A phenylalanine on one strand of the target lies where the first and third binding loops of a nanobody meet, beside a patch rich in aromatic side chains. The target is the FKBP-type PPIase domain of trigger factor from Nitratidesulfovibrio vulgaris. Nothing here is measured: structures and outcomes alike are computed predictions.

Target: GDVVVLDFAAFENGEPIEGVSAENFQLSLGEKQSLEDFENLVKTIPAGQEAEGPITFPDDFLNPDFAGKTVTMKVKVHAVKERRLP

Starting nanobody: QVQLQESGGGLVQAGGSLRLSCKASGISSSYLFTTWYRQAPGKERELVALIQDDGNTDTVDSVKGRFTISRDNVQNTVYLEMNNLKPEDTAVYYCNAFDMRLFRSYWGQGTQVTVSS

Backbone model:
């Protein structure tokens, strides 16, 4: 799987959600360590472009503040990198 | 309760070195995407360096070759080693950590770095 370098921020009811954002975050695709909807959204975005889409947290999500919620995730992809194994 | 605590700031002469620490409590640093930011008076907060949960690092061009970010999972701490410091590096330095498992970020309270000429 590839590693995607991206910025993201989450929104609820049109307002940014404090503490749900990052710059230059690197997401390792295919490792199943992140939300499925988030990975699927990221996969649709070519490098240099941005998009947004709904992300639904599972009802059993580890953080109860988000369990069962749907948020809008805005993502800007900077680069796609080949995975580097240690 | 997850908390981040920065330390290691202070006053240093130009050309000097400092090592900042961002110690996590309530969670292992191995799960965290950790970023150092800085904010000088009258300026916006800016990214300085980051370390991924898998250990990969990046630094911005203005500090490349002078600053190094690293993580010690036994100490549960992310470090920012700052060398060849310049007066323009003067700022409050903040760590931010994002936990993909909880989908939450956390901020430290900041540590002041002052570089005198």
């Amino acid at each position: 799987g590839d590693v995607v370098v991206l910025d993201f921020a989450a929104f609820e009811n049109g307002e940014p959600i404090e503490g749900v954002s990052a710059e230059n975050f690197q997401l390792s695709l295919g490792e199943k360590q992140s939300l499925e909807d988030f990975e699927n959204l990221v996969k649709t975005i070519p490098a240099g472009q941005e998009a947004e889409g709904p992300i639904t947290f599972p009802d059993d999500f580890l953080n109860p503040d988000f369990a069962g919620k749907t948020v809008t995730m805005k993502v800007k992809v900077h680069a796609v990198k080949e995975r580097r194994l240690p | 309760q997850v908390q981040l605590q920065e330390s290691g700031g202070g006053l240093v002469q130009a050309g000097g070195s400092l090592r900042l620490s961002c110690k996590a409590s309530g969670i292992s640093s191995s799960y965290l995407f950790t970023t150092w930011y800085r904010q000088a008076p009258g300026k916006e907060r800016e990214l300085v360096a980051l370390i991924q949960d898998d250990g990969n690092t990046d630094t911005v061009d203005s500090v490349k070759g002078r600053f190094t970010i690293s993580r010690d999972n036994v100490q549960n701490t992310v470090y920012l080693e700052m060398n060849n410091l310049k007066p323009e590096d003067t700022a409050v330095y903040y760590c931010n950590a994002f936990d993909m498992r909880l989908f939450r970020s956390y901020w430290g309270q900041g540590t002041q770095v002052t570089v005198s000429s």

Numbering runs sequentially along each chain, without an antibody scheme. Replacements are always in the binder.

## Phe98Leu and Leu102Arg

In CDR3, Phe98 rests on target Phe8 and Phe25, while Leu102 lies against target Leu62 and Asn63. This variant is predicted to perform worse than the starting design, which remains the running best. Leu98 keeps both partners and adds target Ala22; Arg102 keeps a backbone hydrogen bond to Asn63 but loses the packing there. Either replacement could be responsible.

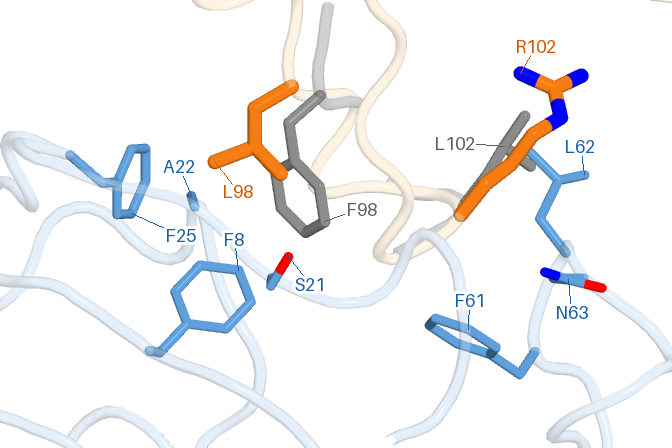
Phe98Leu and Leu102Arg (old side chains gray, new orange) with target Phe8, Phe25, Leu62 and Asn63 (blue). Dashes in these pictures mark polar contacts in a single prediction; the description keeps to bonds found in a majority of the models.

## Phe103Leu

CDR3's Phe103 sits in a pocket of target Phe8, Val20, Leu35, Phe57, Phe61 and Met73. Here leucine lowers predicted binding. It reaches target Phe66 but loses Phe8, Leu35 and Met73, so it is probably too small for the pocket.

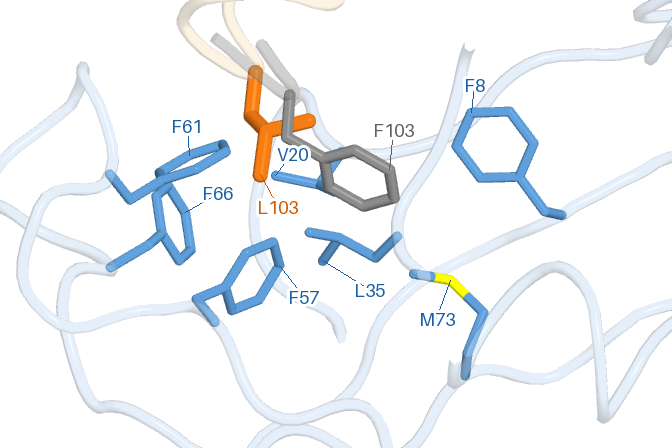
Phe103Leu with target Phe8, Val20, Leu35, Phe57, Phe61 and Met73.

## Gln52Lys and Arg101Lys

Gln52, in CDR2, packs against target Gln26 and hydrogen-bonds to its backbone; Arg101, in CDR3, leans on target Leu62. Predicted binding is about unchanged, and neither replacement is kept. Lys52 trades the hydrogen bond for one to target Ser28, while Lys101 only grazes target Phe61 and Leu62.

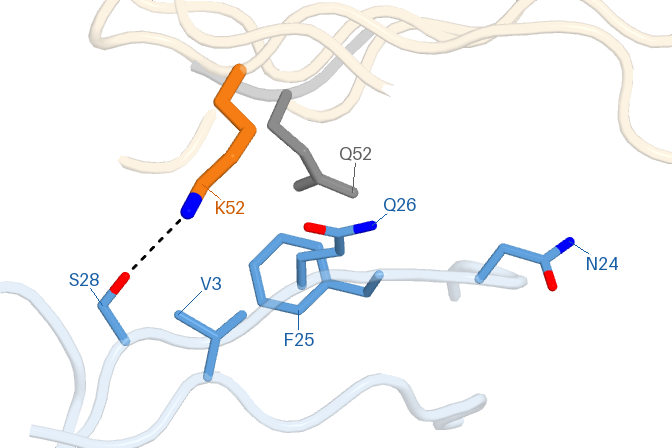
Gln52Lys with target Gln26 and Ser28.

## Leu102Met and Phe103Trp

Leu102 touches target Leu62 and Asn63, and Phe103 occupies the hydrophobic pocket. Honestly, this variant looks like an improvement in the model, and it becomes the running best. Met102 keeps leucine's contacts, while Trp103 gives up target Val20 here and reaches Phe38 on a target helix. The larger ring plausibly fills the pocket better, though neither replacement is tested alone.

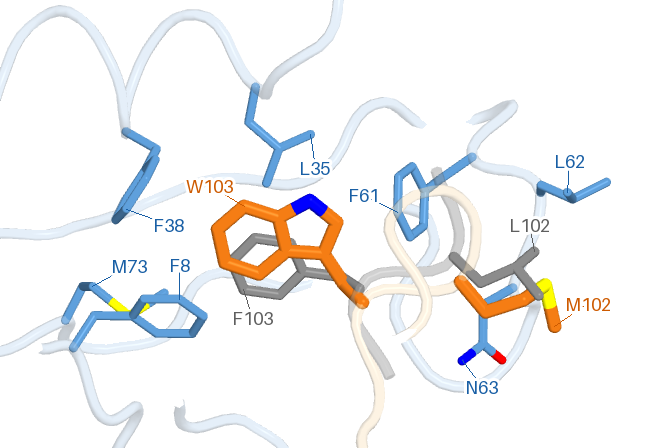
Leu102Met and Phe103Trp with target Phe8, Phe38, Phe61, Leu62 and Asn63.

## Phe33Tyr and Ser105Pro

Phe33, in CDR1, covers target Ala22 and Phe25; Ser105, in CDR3, hydrogen-bonds to the backbone of target Gly19. These replacements make for a far worse predicted binder and are dropped. The model cannot place it reliably, so its contacts are unknown. Proline lacks a backbone NH, which may matter beside Gly19, but tyrosine could also be to blame.

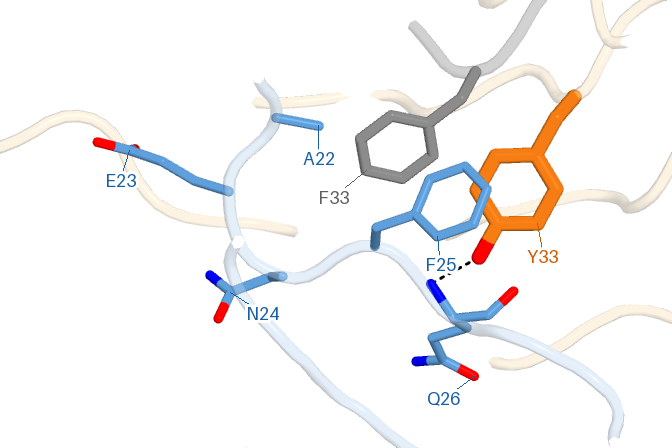
Phe33Tyr with target Ala22, Asn24 and Phe25.

## Arg104Gly

Arg104, in CDR3, forms a salt bridge with target Asp65. Introduced into the binder, glycine compromises predicted affinity. It merely brushes target Gly19; losing the charge pair and loosening the loop are both plausible costs.

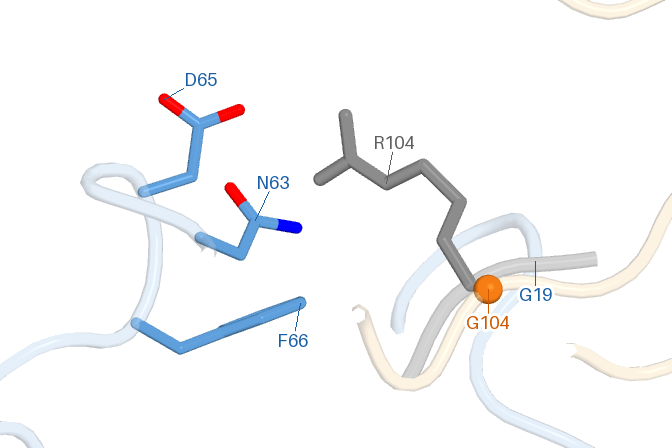
Arg104Gly with target Gly19 and Asp65.

## Gln52Thr

Binder Gln52 still packs and hydrogen-bonds against target Gln26. The threonine variant is predicted to outperform the running best and takes its place. Thr52 keeps the packing without the hydrogen bond, and binder Phe98 gains contact with target Phe25. A compact side chain may let the surfaces settle together better than glutamine or lysine does.

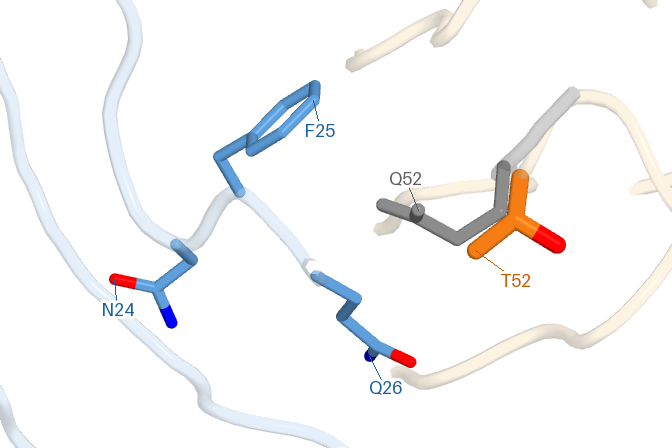
Gln52Thr with target Phe25 and Gln26.

## Ser105Asn

Binder Ser105 holds target Gly19 through both backbone and side chain. Here asparagine raises predicted binding and is carried forward. The backbone pairing survives, while the side-chain hydrogen bond moves to the backbone of target Ser21. The longer amide probably anchors this loop over a wider span.

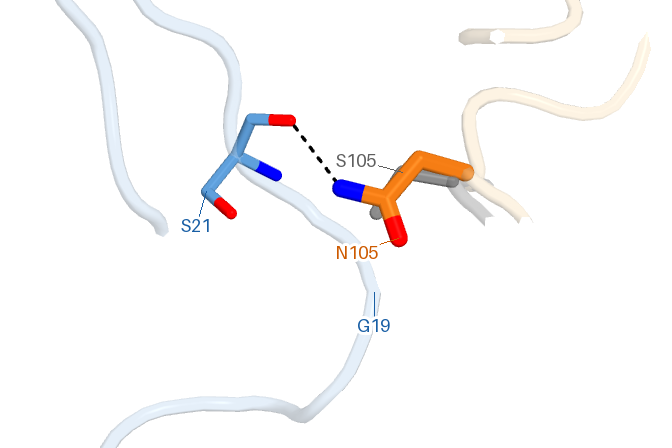
Ser105Asn with target Gly19 and Ser21.

## Phe98Leu

Binder Phe98, against target Phe8 and Phe25, is now replaced alone. Predicted binding is greatly weakened relative to the running best. Leucine touches the same partners, so contacts alone do not explain the loss; a flat ring may simply fit these aromatics better.

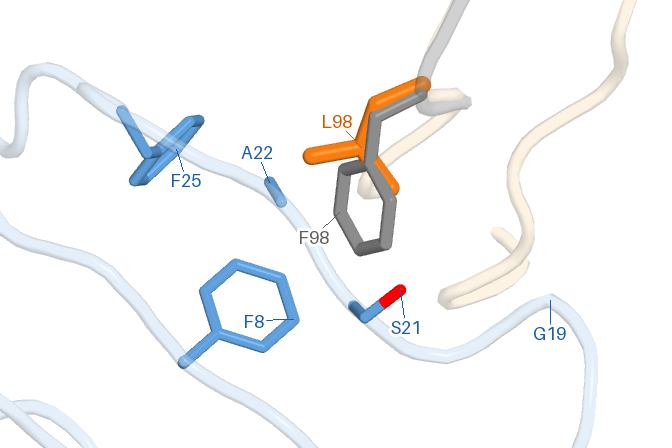
Phe98Leu with target Phe8 and Phe25.

## Asp53Ser

Asp53, in CDR2, has no stable contact with the target. In the model this variant looks like a wash, and it is not kept. Serine finds no partner either.

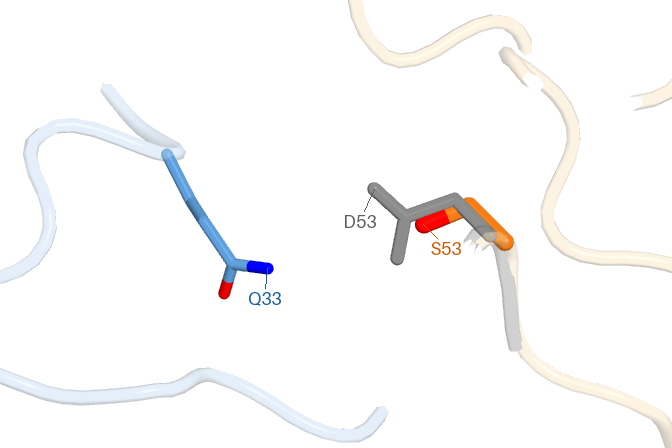
Asp53Ser with target Gln33.

## Asp54Asn and Phe98Arg

CDR2's Asp54 forms a salt bridge with target Arg83, and binder Phe98 contacts target Phe8 and Phe25. Together the replacements make for a much worse predicted binder. Asn54 loses the bridge; Arg98 leaves Phe8, lies along target Ala22 and Phe25, and hydrogen-bonds to the backbone of target Ser21. A charge probably suits this nonpolar spot poorly, though the two effects are not separated.

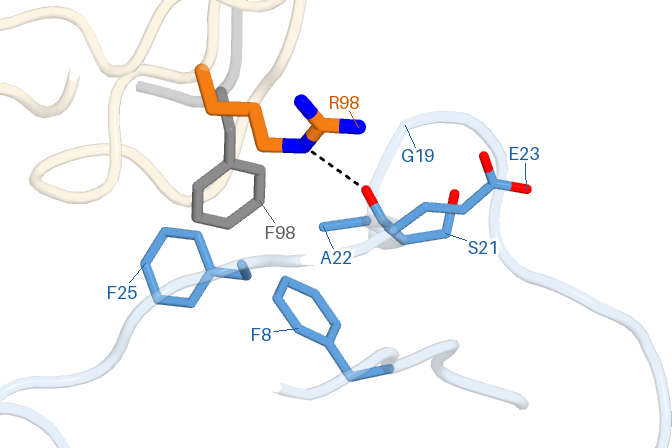
Phe98Arg with target Phe8, Ser21, Ala22 and Phe25.

## Phe98Tyr

This adds a hydroxyl to the binder ring touching target Phe8 and Phe25. Predicted affinity is severely compromised. Tyr98 keeps only Phe8, and binder Phe33 loses target Asn24, suggesting that the hydroxyl disturbs a close fit.

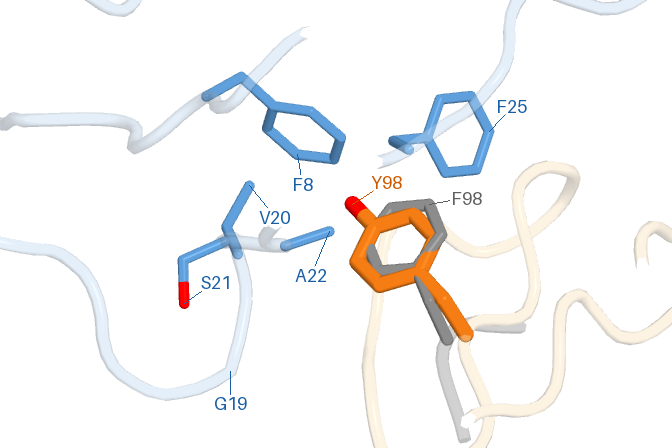
Phe98Tyr with target Phe8 and Phe25.

## Asp54Ser

Binder Asp54, the partner of target Arg83, is now replaced alone. The variant is predicted to perform on par with the running best, which stays. Serine makes no lasting contact, so the salt bridge seems dispensable, pointing to Arg98 as the likelier problem in the earlier pair.

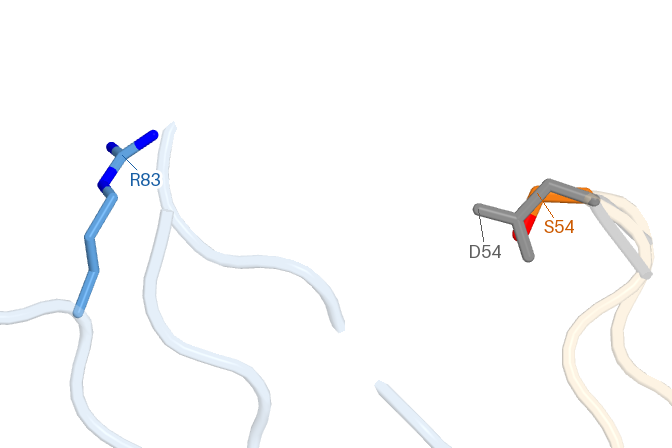
Asp54Ser with target Arg83.

## Asp53Gly

Binder Asp53, with no regular target partner, loses its side chain. Here predicted binding holds about steady, and the replacement is not kept. Glycine makes no stable contact either, and although binder Phe98 slips off target Phe25, the position appears tolerant.

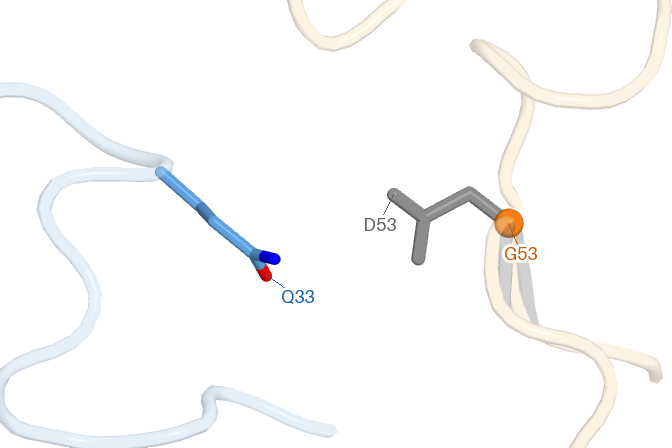
Asp53Gly with target Gln33.

## Phe33Gly and Asn56His

Binder Phe33 now rests on target Asn24 and Phe25, while CDR2's Asn56 skims target Gln26 and Arg83. Predicted binding falls far below the running best. His56 packs against Arg83, but Gly33 makes no lasting contact, and binder Tyr37 loses its hydrogen bond to target Glu23. The missing ring is the likelier cause, though it is not isolated.

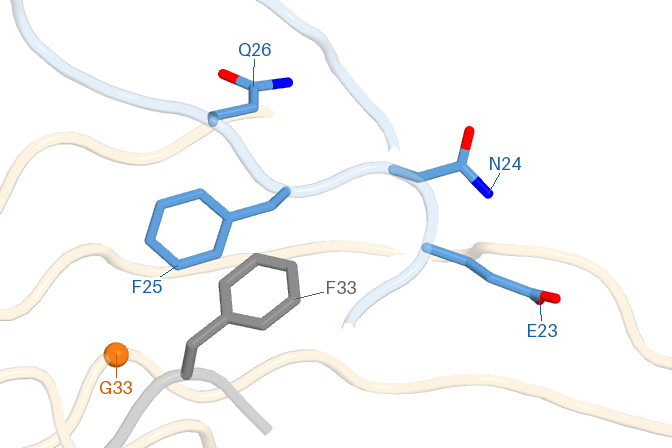
Phe33Gly with target Glu23, Asn24 and Phe25.

## Phe33Tyr

The binder ring over target Asn24 and Phe25 gains a hydroxyl, this time with no other replacement. Honestly, it looks like a large step backward in the model. Tyr33 keeps Phe25 and hydrogen-bonds to the backbone of target Asn24 and Gln26, so the contacts offer no clear explanation. Perhaps those bonds do not repay burying a polar group.

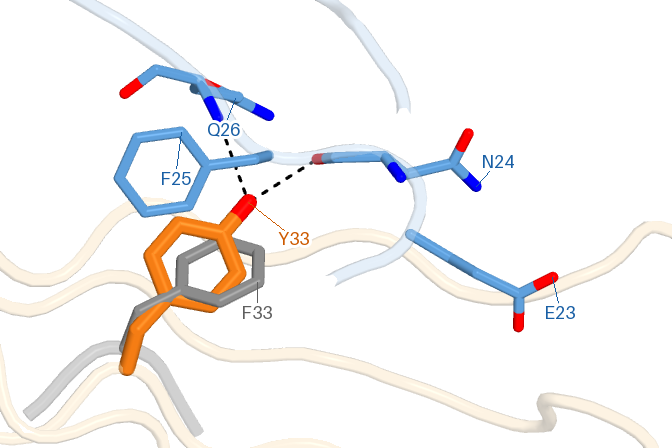
Phe33Tyr with target Asn24, Phe25 and Gln26.

## Phe98Trp

A larger ring replaces binder Phe98 against target Phe8 and Phe25. It makes for a worse predicted binder. Trp98 keeps both partners and adds target Val20 and Ser21, but binder Trp103 loses Phe8, suggesting that the extra bulk displaces its neighbor.

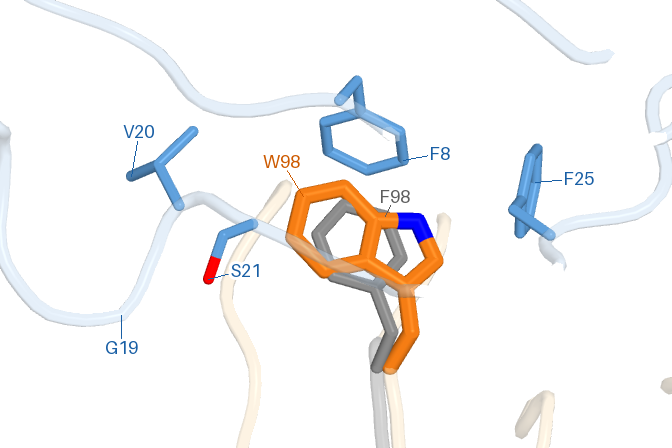
Phe98Trp with target Phe8, Val20, Ser21 and Phe25.

## What the target wants

The best design carries Gln52Thr, Leu102Met, Phe103Trp and Ser105Asn. It is predicted to bind far better than the start, with a confidently modelled interface.

Final nanobody: QVQLQESGGGLVQAGGSLRLSCKASGISSSYLFTTWYRQAPGKERELVALITDDGNTDTVDSVKGRFTISRDNVQNTVYLEMNNLKPEDTAVYYCNAFDMRMWRNYWGQGTQVTVSS

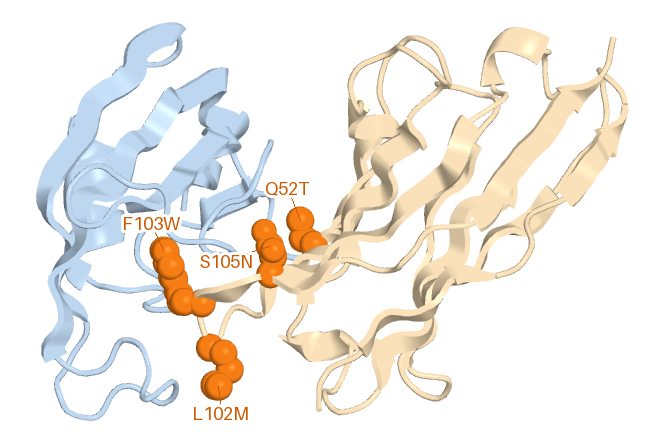
The final complex, target pale blue and binder pale orange, with side chains that differ from the start as orange spheres.

The predictions favor a large aromatic at binder position 103, in the pocket of target Phe8, Val20, Leu35, Phe38, Phe57, Phe61 and Met73; tryptophan, paired with Met102, does best. Around target Phe25 they favor plain phenylalanine at binder positions 33 and 98. At the edges, they prefer the binder's compact Thr52 against target Gln26, its Asn105 bonding to the backbone of target Gly19 and Ser21, and its Arg104, which pairs with target Asp65 in earlier models. Binder positions 53 and 54 appear forgiving.

The predictions argue against shrinking the side chain at binder position 103, glycine at 104, a hydroxyl on either phenylalanine, and a smaller, larger or charged residue at 98. Near target Phe25, a close nonpolar fit seems to matter more than added hydrogen bonds.